The target is an HTH hxlR-type domain-containing protein from the Terrabacteria group.

Target sequence: MPYQDGKFGCPVDVGLSMISGKWKPRIIYELLQQTRRFGELHRLIPEVSRHVLTTQLRELEESDIVSRTVYPSSPPKVEYALTEFGKRIAPILEQMIELGEHYIAKQNQGERNE

Starting antibody Fv, numbered sequentially along each chain: VH: EVQLVQSGAEVKKPGSSVKVSCKASGGNFSKGPSSWVRQAPGQGLEWMGVINLSNGATNYAQKFQGRVTITADESTSTAYMELSSLRSEDTAVYYCARQLYDESEELKSYWGQGTLVTVSS VL: NFMLTQPHSVSESPGKTVTISCTRSSGSIGSQKVQWYQQRPGSAPTTVIYENDQRPSGVPDRFSGSIDSSSNSASLTISGLKTEDEADYYCQSLDDSGVIGVFGGGTKLTVL

Co-folded model of the target and the binder:
Amino acid sequence: MPYQDGKFGCPVDVGLSMISGKWKPRIIYELLQQTRRFGELHRLIPEVSRHVLTTQLRELEESDIVSRTVYPSSPPKVEYALTEFGKRIAPILEQMIELGEHYIAKQNQGERNE
Amino acid sequence: EVQLVQSGAEVKKPGSSVKVSCKASGGNFSKGPSSWVRQAPGQGLEWMGVINLSNGATNYAQKFQGRVTITADESTSTAYMELSSLRSEDTAVYYCARQLYDESEELKSYWGQGTLVTVSS
Amino acid sequence: NFMLTQPHSVSESPGKTVTISCTRSSGSIGSQKVQWYQQRPGSAPTTVIYENDQRPSGVPDRFSGSIDSSSNSASLTISGLKTEDEADYYCQSLDDSGVIGVFGGGTKLTVL
């Protein structure tokens, strides 16, 4: 559960708790691009262990950010996608990426001038 | 751990029907699809059909559409495959299979031991 | 409606590497995921590769799977061959609806 302490704070704290951590923003980013199976997600984020990736996906499901759909076939097709609620995170991540890129550009510009 | 035990070998005459059972033990019987695959002597695997145990929906290979019926009985944890209008070409070993992802998202595959059905006059 | 074509047989010596092909006759091999099954004589099949390149727990890492769009095929590669690898191997995919299974014709692997 991304936020379970029962403590009421500023709503921004709730938003941060839902997407914070090393892996959740990366998972959400990859699911913004398309619906993906578990194996594809793991291949796109090879530094995460299968166990940790699974745990992160379960937490995102519990937060209604990610949905897991099982299609009946042999073997079954299992896909992960962003929910409508989860898609609302996209512009937030885009702005965070732009901010990070801007900061990196400033650091590189300073290093070159040295 | 899921184990699948199938009913015993059968000898049938052309034109008759056969119903093969597949009893599951261990695990949740209703968690995923249950499929059927056959193999004629000296030949390869042939996919027949599938039932989604959670809602009863079925899908059959076109070759068997109209002749095959796959059902399940949740109370006995048993799936069934019935093949009608048998011909000598239907002589084969019939397998049931279940495939599901565990909580670590690994595919687990379970196969029955196979049921030989011989169609002869 | 398509076929998956495999070589009828392949053979190789212990310690060597073998590759078994699985060519899709129409449509793209990439449109559906490919599984590989091993079947020893007298036994039910077991999964050695699923979703193109994933290994179930317990399958040695000398088994690998791949897809080649240019030849419209999937491949199972077994390195460091052992006599216990002698078996029939089947590729399997789904039709364009994503629910109907299609098997390749099977390949008998002999380890000399």

All structures and effects described here are computed predictions of the binding interface, not measurements.

The first variant introduces heavy-chain Gln99→Lys + Ser104→Asp into the starting template. Gln99 hydrogen-bonds to target Ser74 and rests against Pro75, while Ser104 only grazes target Arg50 and Thr54. The variant is predicted to bind far more weakly. It cannot be placed reliably on the target, so its contacts offer no explanation. A charged lysine may be poorly accommodated beside this uncharged stretch of loop, but either mutation could be responsible.

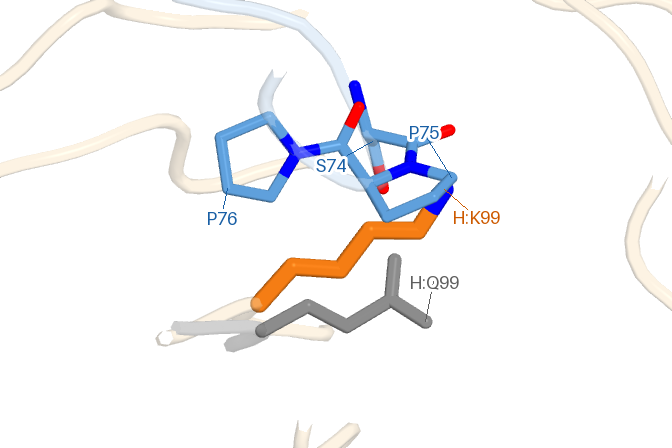
Heavy-chain Gln99→Lys overlaid on the template's pose near target Ser74, Pro75 and Pro76, with the old side chain gray, the new one orange and target residues blue. Here and below, any dashes link polar atoms that lie close in one sampled model; the text follows the consensus of the predictions, so the two can differ.

The next variant combines heavy-chain Pro33→Thr + light-chain Lys33→Asp. The proline contacts target Ser73 and Pro76, and the lysine lies against target Arg37. This design is expected to be a much stronger binder and becomes the template. Thr33 touches target Pro72 and Pro76 and hydrogen-bonds to the Ser73 backbone, while Asp33 forms a salt bridge with Arg37. Heavy-chain Trp47 also replaces Gln99 as a hydrogen-bond partner of target Ser74. Both mutations plausibly help: threonine can donate hydrogen bonds that proline cannot, and aspartate turns charge repulsion into attraction.

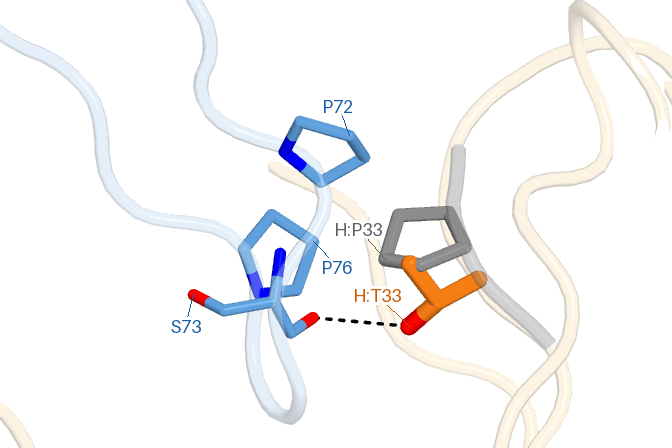
Heavy-chain Pro33→Thr with target Pro72, Ser73 and Pro76.

Heavy-chain Glu103→Phe replaces a residue in marginal contact with target Thr54 and Arg58. Predicted binding is about the same, and the template stays. Phe103 hydrogen-bonds to Arg58 through its own backbone, an interaction that needs no aromatic ring.

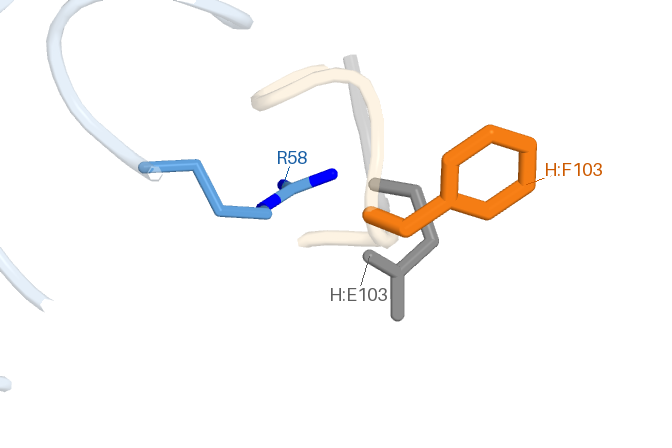
Heavy-chain Glu103→Phe beside target Arg58.

In heavy-chain Ser35→Glu + Tyr101→Trp, the original serine hydrogen-bonds to target Ser74, while the tyrosine lies against target Pro76 and Val78 and bonds to the Pro76 backbone. The pair is expected to make a weaker binder. Both new residues keep these interactions, but heavy-chain Thr33 loses its contact with target Pro72 and its bond to Ser73. The larger side chains may shift the loop's fit, though their effects cannot be separated.

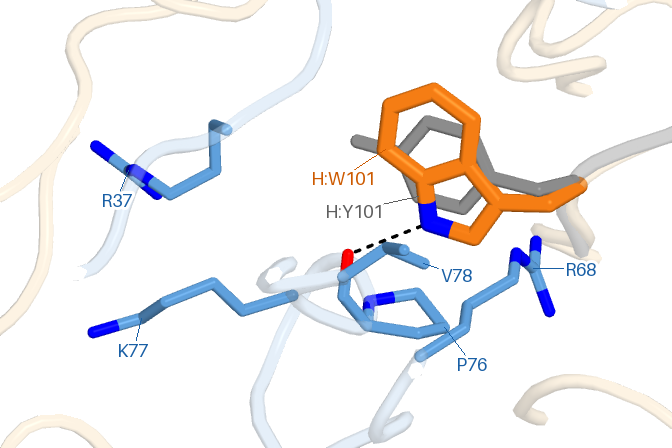
Heavy-chain Tyr101→Trp with target residues including Pro76, Lys77 and Val78.

Heavy-chain Thr33→Ser + Asn52→Phe alters two neighbours of target Pro72, of which the threonine also engages Ser73 and Pro76. Little changes in predicted binding, and neither mutation is kept. Phe52 spreads across target Val70, Pro72 and Pro76, but Ser33 retains only Pro76, and heavy-chain Ser35 loses its bond to target Ser74. Added nonpolar contact may offset the lost hydrogen bonds.

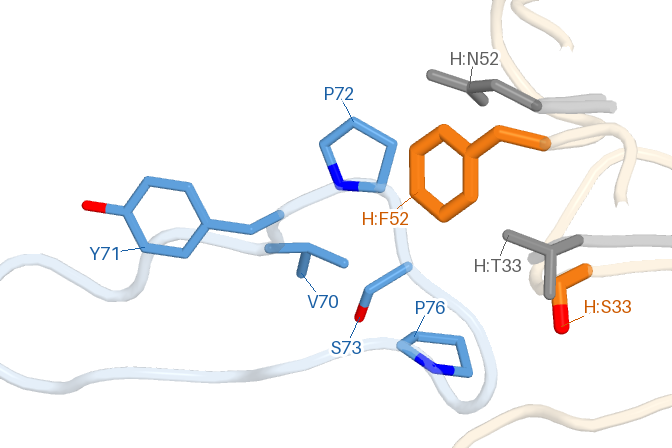
Heavy-chain Thr33→Ser + Asn52→Phe with target Val70, Tyr71, Pro72, Ser73 and Pro76.

Light-chain Asp33→Leu + Asp53→Glu changes aspartates that form salt bridges with target Arg37 and Arg43, respectively. The result is predicted to bind more weakly than the template. Glu53 preserves its bridge, whereas Leu33 merely leans on target Arg37 and Lys77. Losing the charge pair is a likely cost, although light-chain Gln54 also gives up a hydrogen bond to target Arg50.

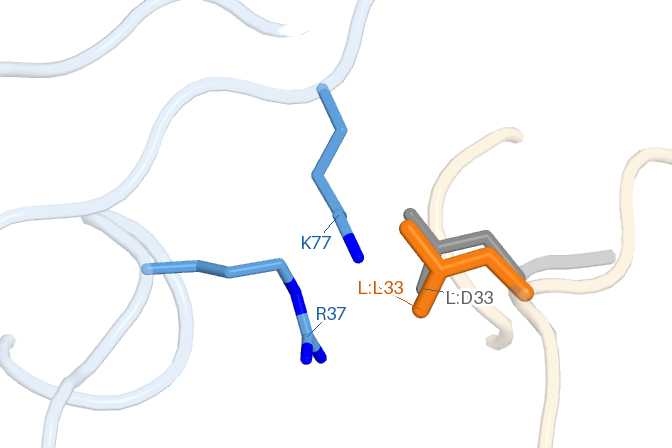
Light-chain Asp33→Leu with target Arg37 and Lys77.

Heavy-chain Asp102→Gln removes a charge that only skirts target Arg58. The variant is expected to bind about as well as the template and is not retained. Gln102 has no consistent target contact, suggesting that this side chain contributes little.

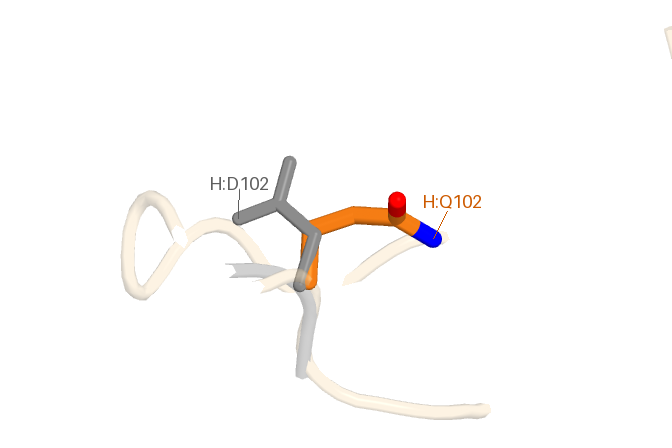
Heavy-chain Asp102→Gln, with no target residue close enough to be drawn.

Light-chain Gln35→Phe changes a residue that sits against target Pro75. A weaker binder is predicted. Phe35 still meets Pro75, but heavy-chain Trp47 loses both its hydrogen bond and its packing with target Ser74. The rigid ring may be too bulky to let the loop settle between the antibody chains.

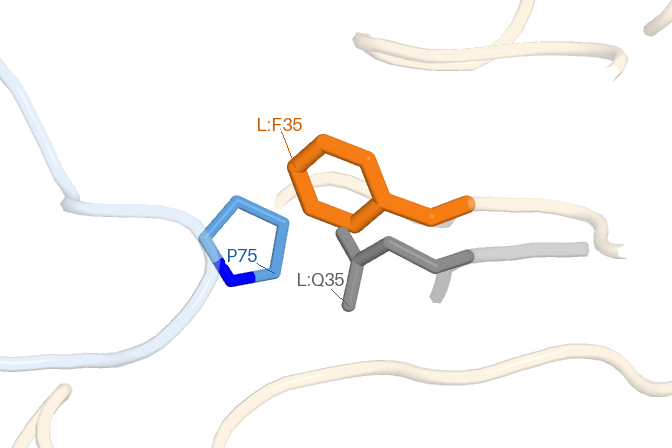
Light-chain Gln35→Phe beside target Pro75.

Light-chain Gln35→Met + Gln54→Pro alters the same neighbour of target Pro75, together with the glutamine that hydrogen-bonds to target Arg50. This variant is expected to be a far weaker binder. Met35 keeps the Pro75 contact, and Pro54 touches Arg50 without bonding to it. Heavy-chain hydrogen bonds around target Ser74 and Pro76 also rearrange. The lost amides and proline's backbone constraint could each contribute.

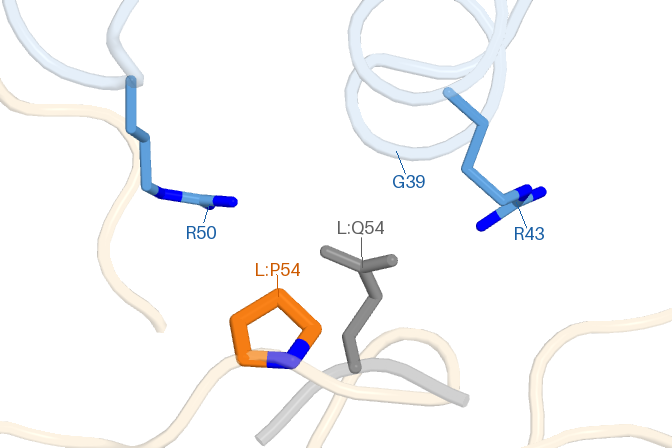
Light-chain Gln54→Pro with target Gly39, Arg43 and Arg50.

Heavy-chain Leu107→Val + light-chain Asp33→Tyr replaces a leucine touching target Pro75 and the aspartate paired with target Arg37. The combination is predicted to bind much more weakly. Val107 contacts target Pro76 instead, and Tyr33 lies along target Arg37 and Lys77, hydrogen-bonding to the arginine. Heavy-chain Trp47 and Val50 lose their hold on target Ser74. A neutral hydrogen bond probably substitutes poorly for the salt bridge, and the shorter valine may let the loop shift.

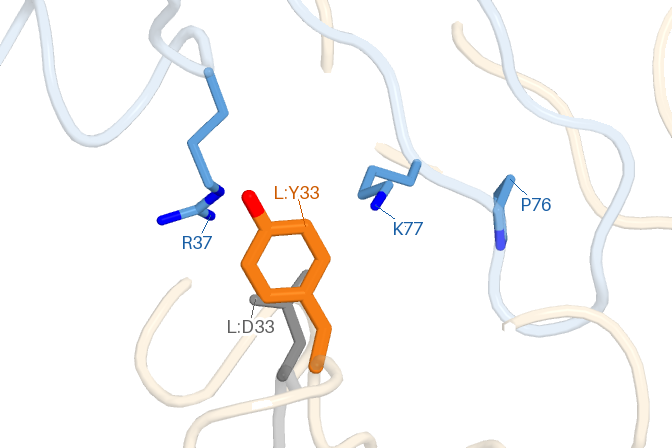
Light-chain Asp33→Tyr with target Arg37, Pro76 and Lys77.

In light-chain Tyr50→Arg + Asp53→Trp, the original framework tyrosine brushes target Arg50 and the aspartate pairs with target Arg43. The design is expected to be a weaker binder. The new arginine sits close to the like charge of target Arg50, and Trp53 touches Arg43 without a salt bridge. Both changes appear ill suited to this positive surface, even though heavy-chain Glu106 gains a bridge to target Arg50.

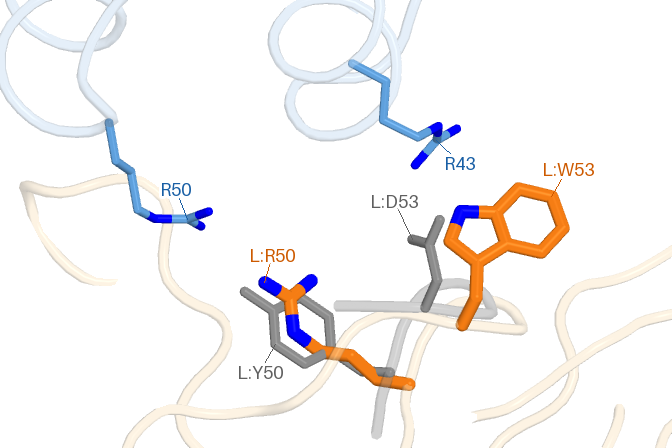
Light-chain Tyr50→Arg + Asp53→Trp with target Arg43 and Arg50.

Heavy-chain Asn52→Leu changes a single residue in contact with target Pro72. This variant is predicted to bind more tightly and becomes the template. Leu52 reaches target Val70 and Tyr71 as well as Pro72. Nearby, heavy-chain Val50 moves its contacts from target Ser74 to Pro72 and Ser73, and heavy-chain Asn59 bonds to the Pro72 backbone. Leucine seems to suit this nonpolar patch. Shape may also matter, since phenylalanine brought no net gain when paired with heavy-chain Thr33→Ser.

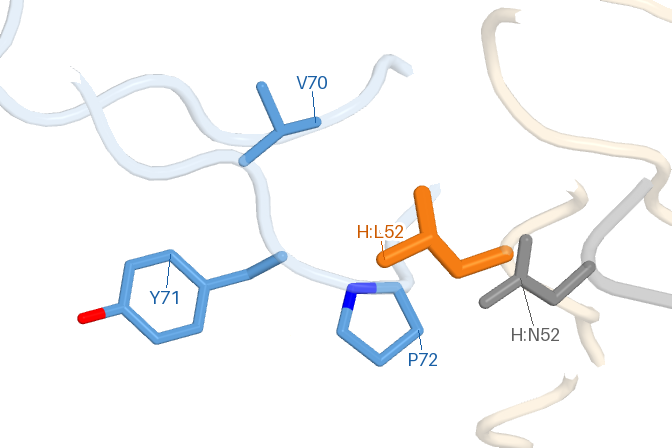
Heavy-chain Asn52→Leu with target Val70, Tyr71 and Pro72.

Light-chain Asn52→Asp alters a residue at the fringe of target Arg43. Expected binding is essentially unchanged, so the template stands. Asp52 forms a salt bridge with Arg43, but light-chain Asp33 loses the bridge it makes to that arginine in the template. The arginine appears simply to exchange partners.

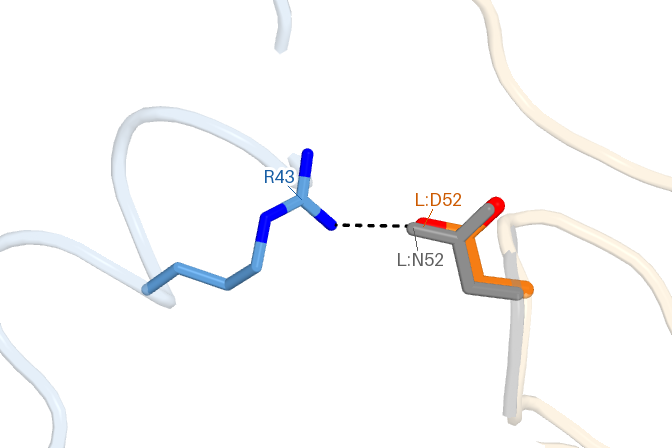
Light-chain Asn52→Asp beside target Arg43.

Heavy-chain Thr33→Ser, now on its own, removes a methyl group from the residue that bonds to the target Ser73 backbone and touches Pro76. The variant is predicted to bind comparably and is not carried forward. Ser33 preserves both interactions, suggesting that the methyl is dispensable in this template.

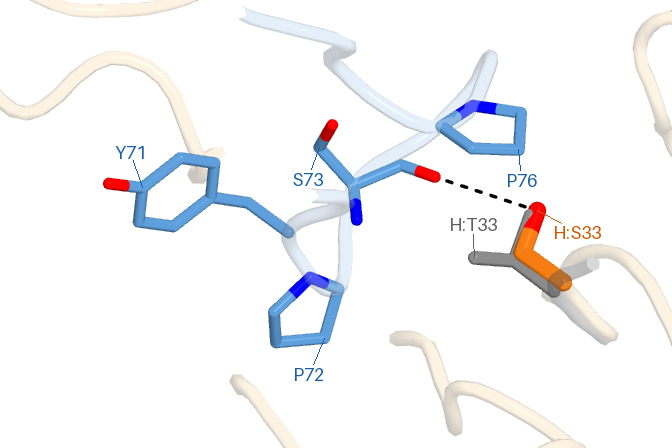
Heavy-chain Thr33→Ser with target Tyr71, Pro72, Ser73 and Pro76.

Light-chain Ser31→Glu changes a residue whose backbone hydrogen-bonds to target Arg37. Neither a stronger nor a weaker binder is expected, and the serine stays. Glu31 keeps the backbone bond and adds no salt bridge, so its charge apparently goes unused.

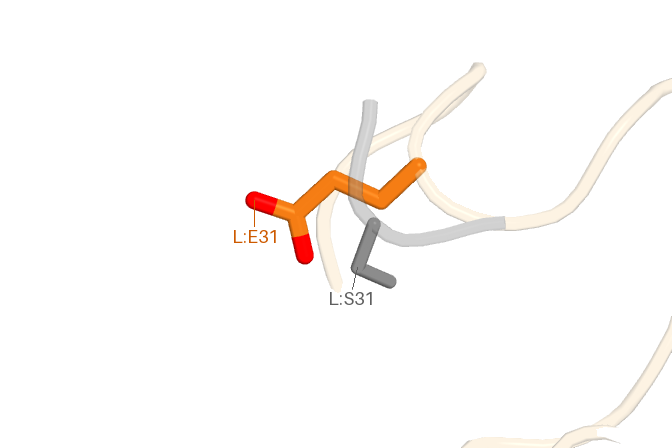
Light-chain Ser31→Glu, with no target residue near enough to be drawn.

In heavy-chain Leu100→Tyr + light-chain Gly101→Ser, the leucine lightly touches target Pro76 and the glycine has no persistent target contact. The variant is predicted to bind more tightly, and both mutations are kept. Tyr100 remains at the edge of Pro76, and Ser101 only grazes target Ser74. These contacts do not explain the gain, and neither mutation can be credited alone.

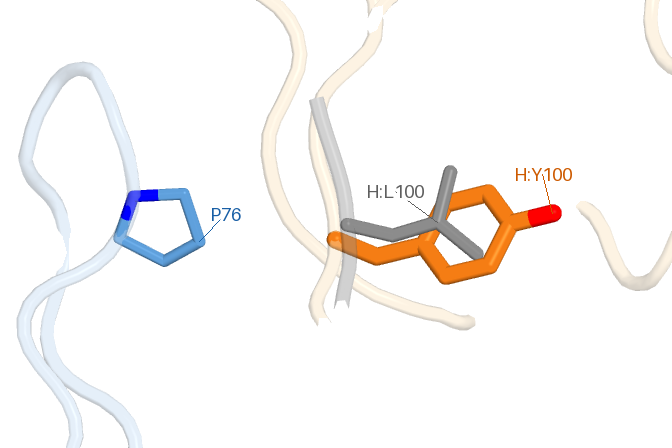
Heavy-chain Leu100→Tyr beside target Pro76.

This last variant is the best of the series and is expected to be a far stronger binder than the starting design. It carries heavy-chain Pro33→Thr + Asn52→Leu + Leu100→Tyr and light-chain Lys33→Asp + Gly101→Ser, and its interface is modelled with confidence.

Final sequence: VH: EVQLVQSGAEVKKPGSSVKVSCKASGGNFSKGTSSWVRQAPGQGLEWMGVILLSNGATNYAQKFQGRVTITADESTSTAYMELSSLRSEDTAVYYCARQYYDESEELKSYWGQGTLVTVSS VL: NFMLTQPHSVSESPGKTVTISCTRSSGSIGSQDVQWYQQRPGSAPTTVIYENDQRPSGVPDRFSGSIDSSSNSASLTISGLKTEDEADYYCQSLDDSGVISVFGGGTKLTVL

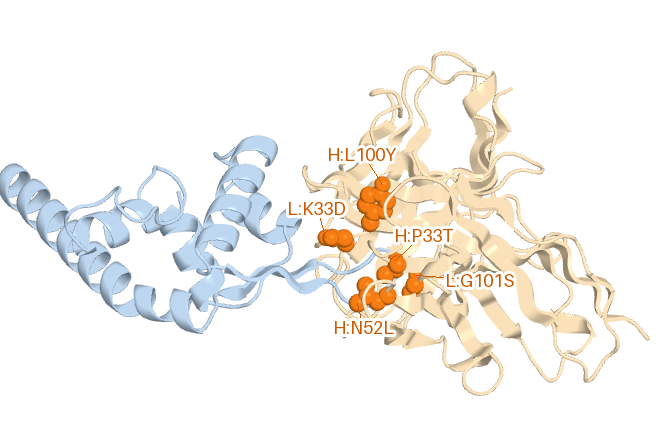
The final complex, with the target pale blue, the binder pale orange and side chains that differ from the start as orange spheres.

The predictions favor a binder that fits closely around the target segment from Val70 to Pro76. That means a small hydroxyl-bearing residue at heavy-chain 33 for the Ser73 backbone, and leucine at heavy-chain 52 against Val70, Tyr71 and Pro72. Heavy-chain Ser35 and Trp47 and light-chain Gln92 hydrogen-bond to target Ser74, while heavy-chain Gln99 and Leu107 and light-chain Gln35 surround target Pro75. Heavy-chain Tyr100 and light-chain Ser101 are favored as a pair, for unclear reasons.

The target's arginines call for acidic and polar partners: light-chain Asp33 for Arg37 and Arg43, light-chain Glu51 and Gln54 for Arg50, and heavy-chain Glu105, which is never varied, for Arg58 and Arg68. Further acids offer little when they compete for the same arginine or find no partner. The predictions disfavor an aromatic ring at light-chain 35. Paired mutations also argue, less directly, against removing the acid at light-chain 33, placing positive charge near target Arg50, putting proline at light-chain 54, and crowding target Ser74 and Pro75 with larger or charged side chains.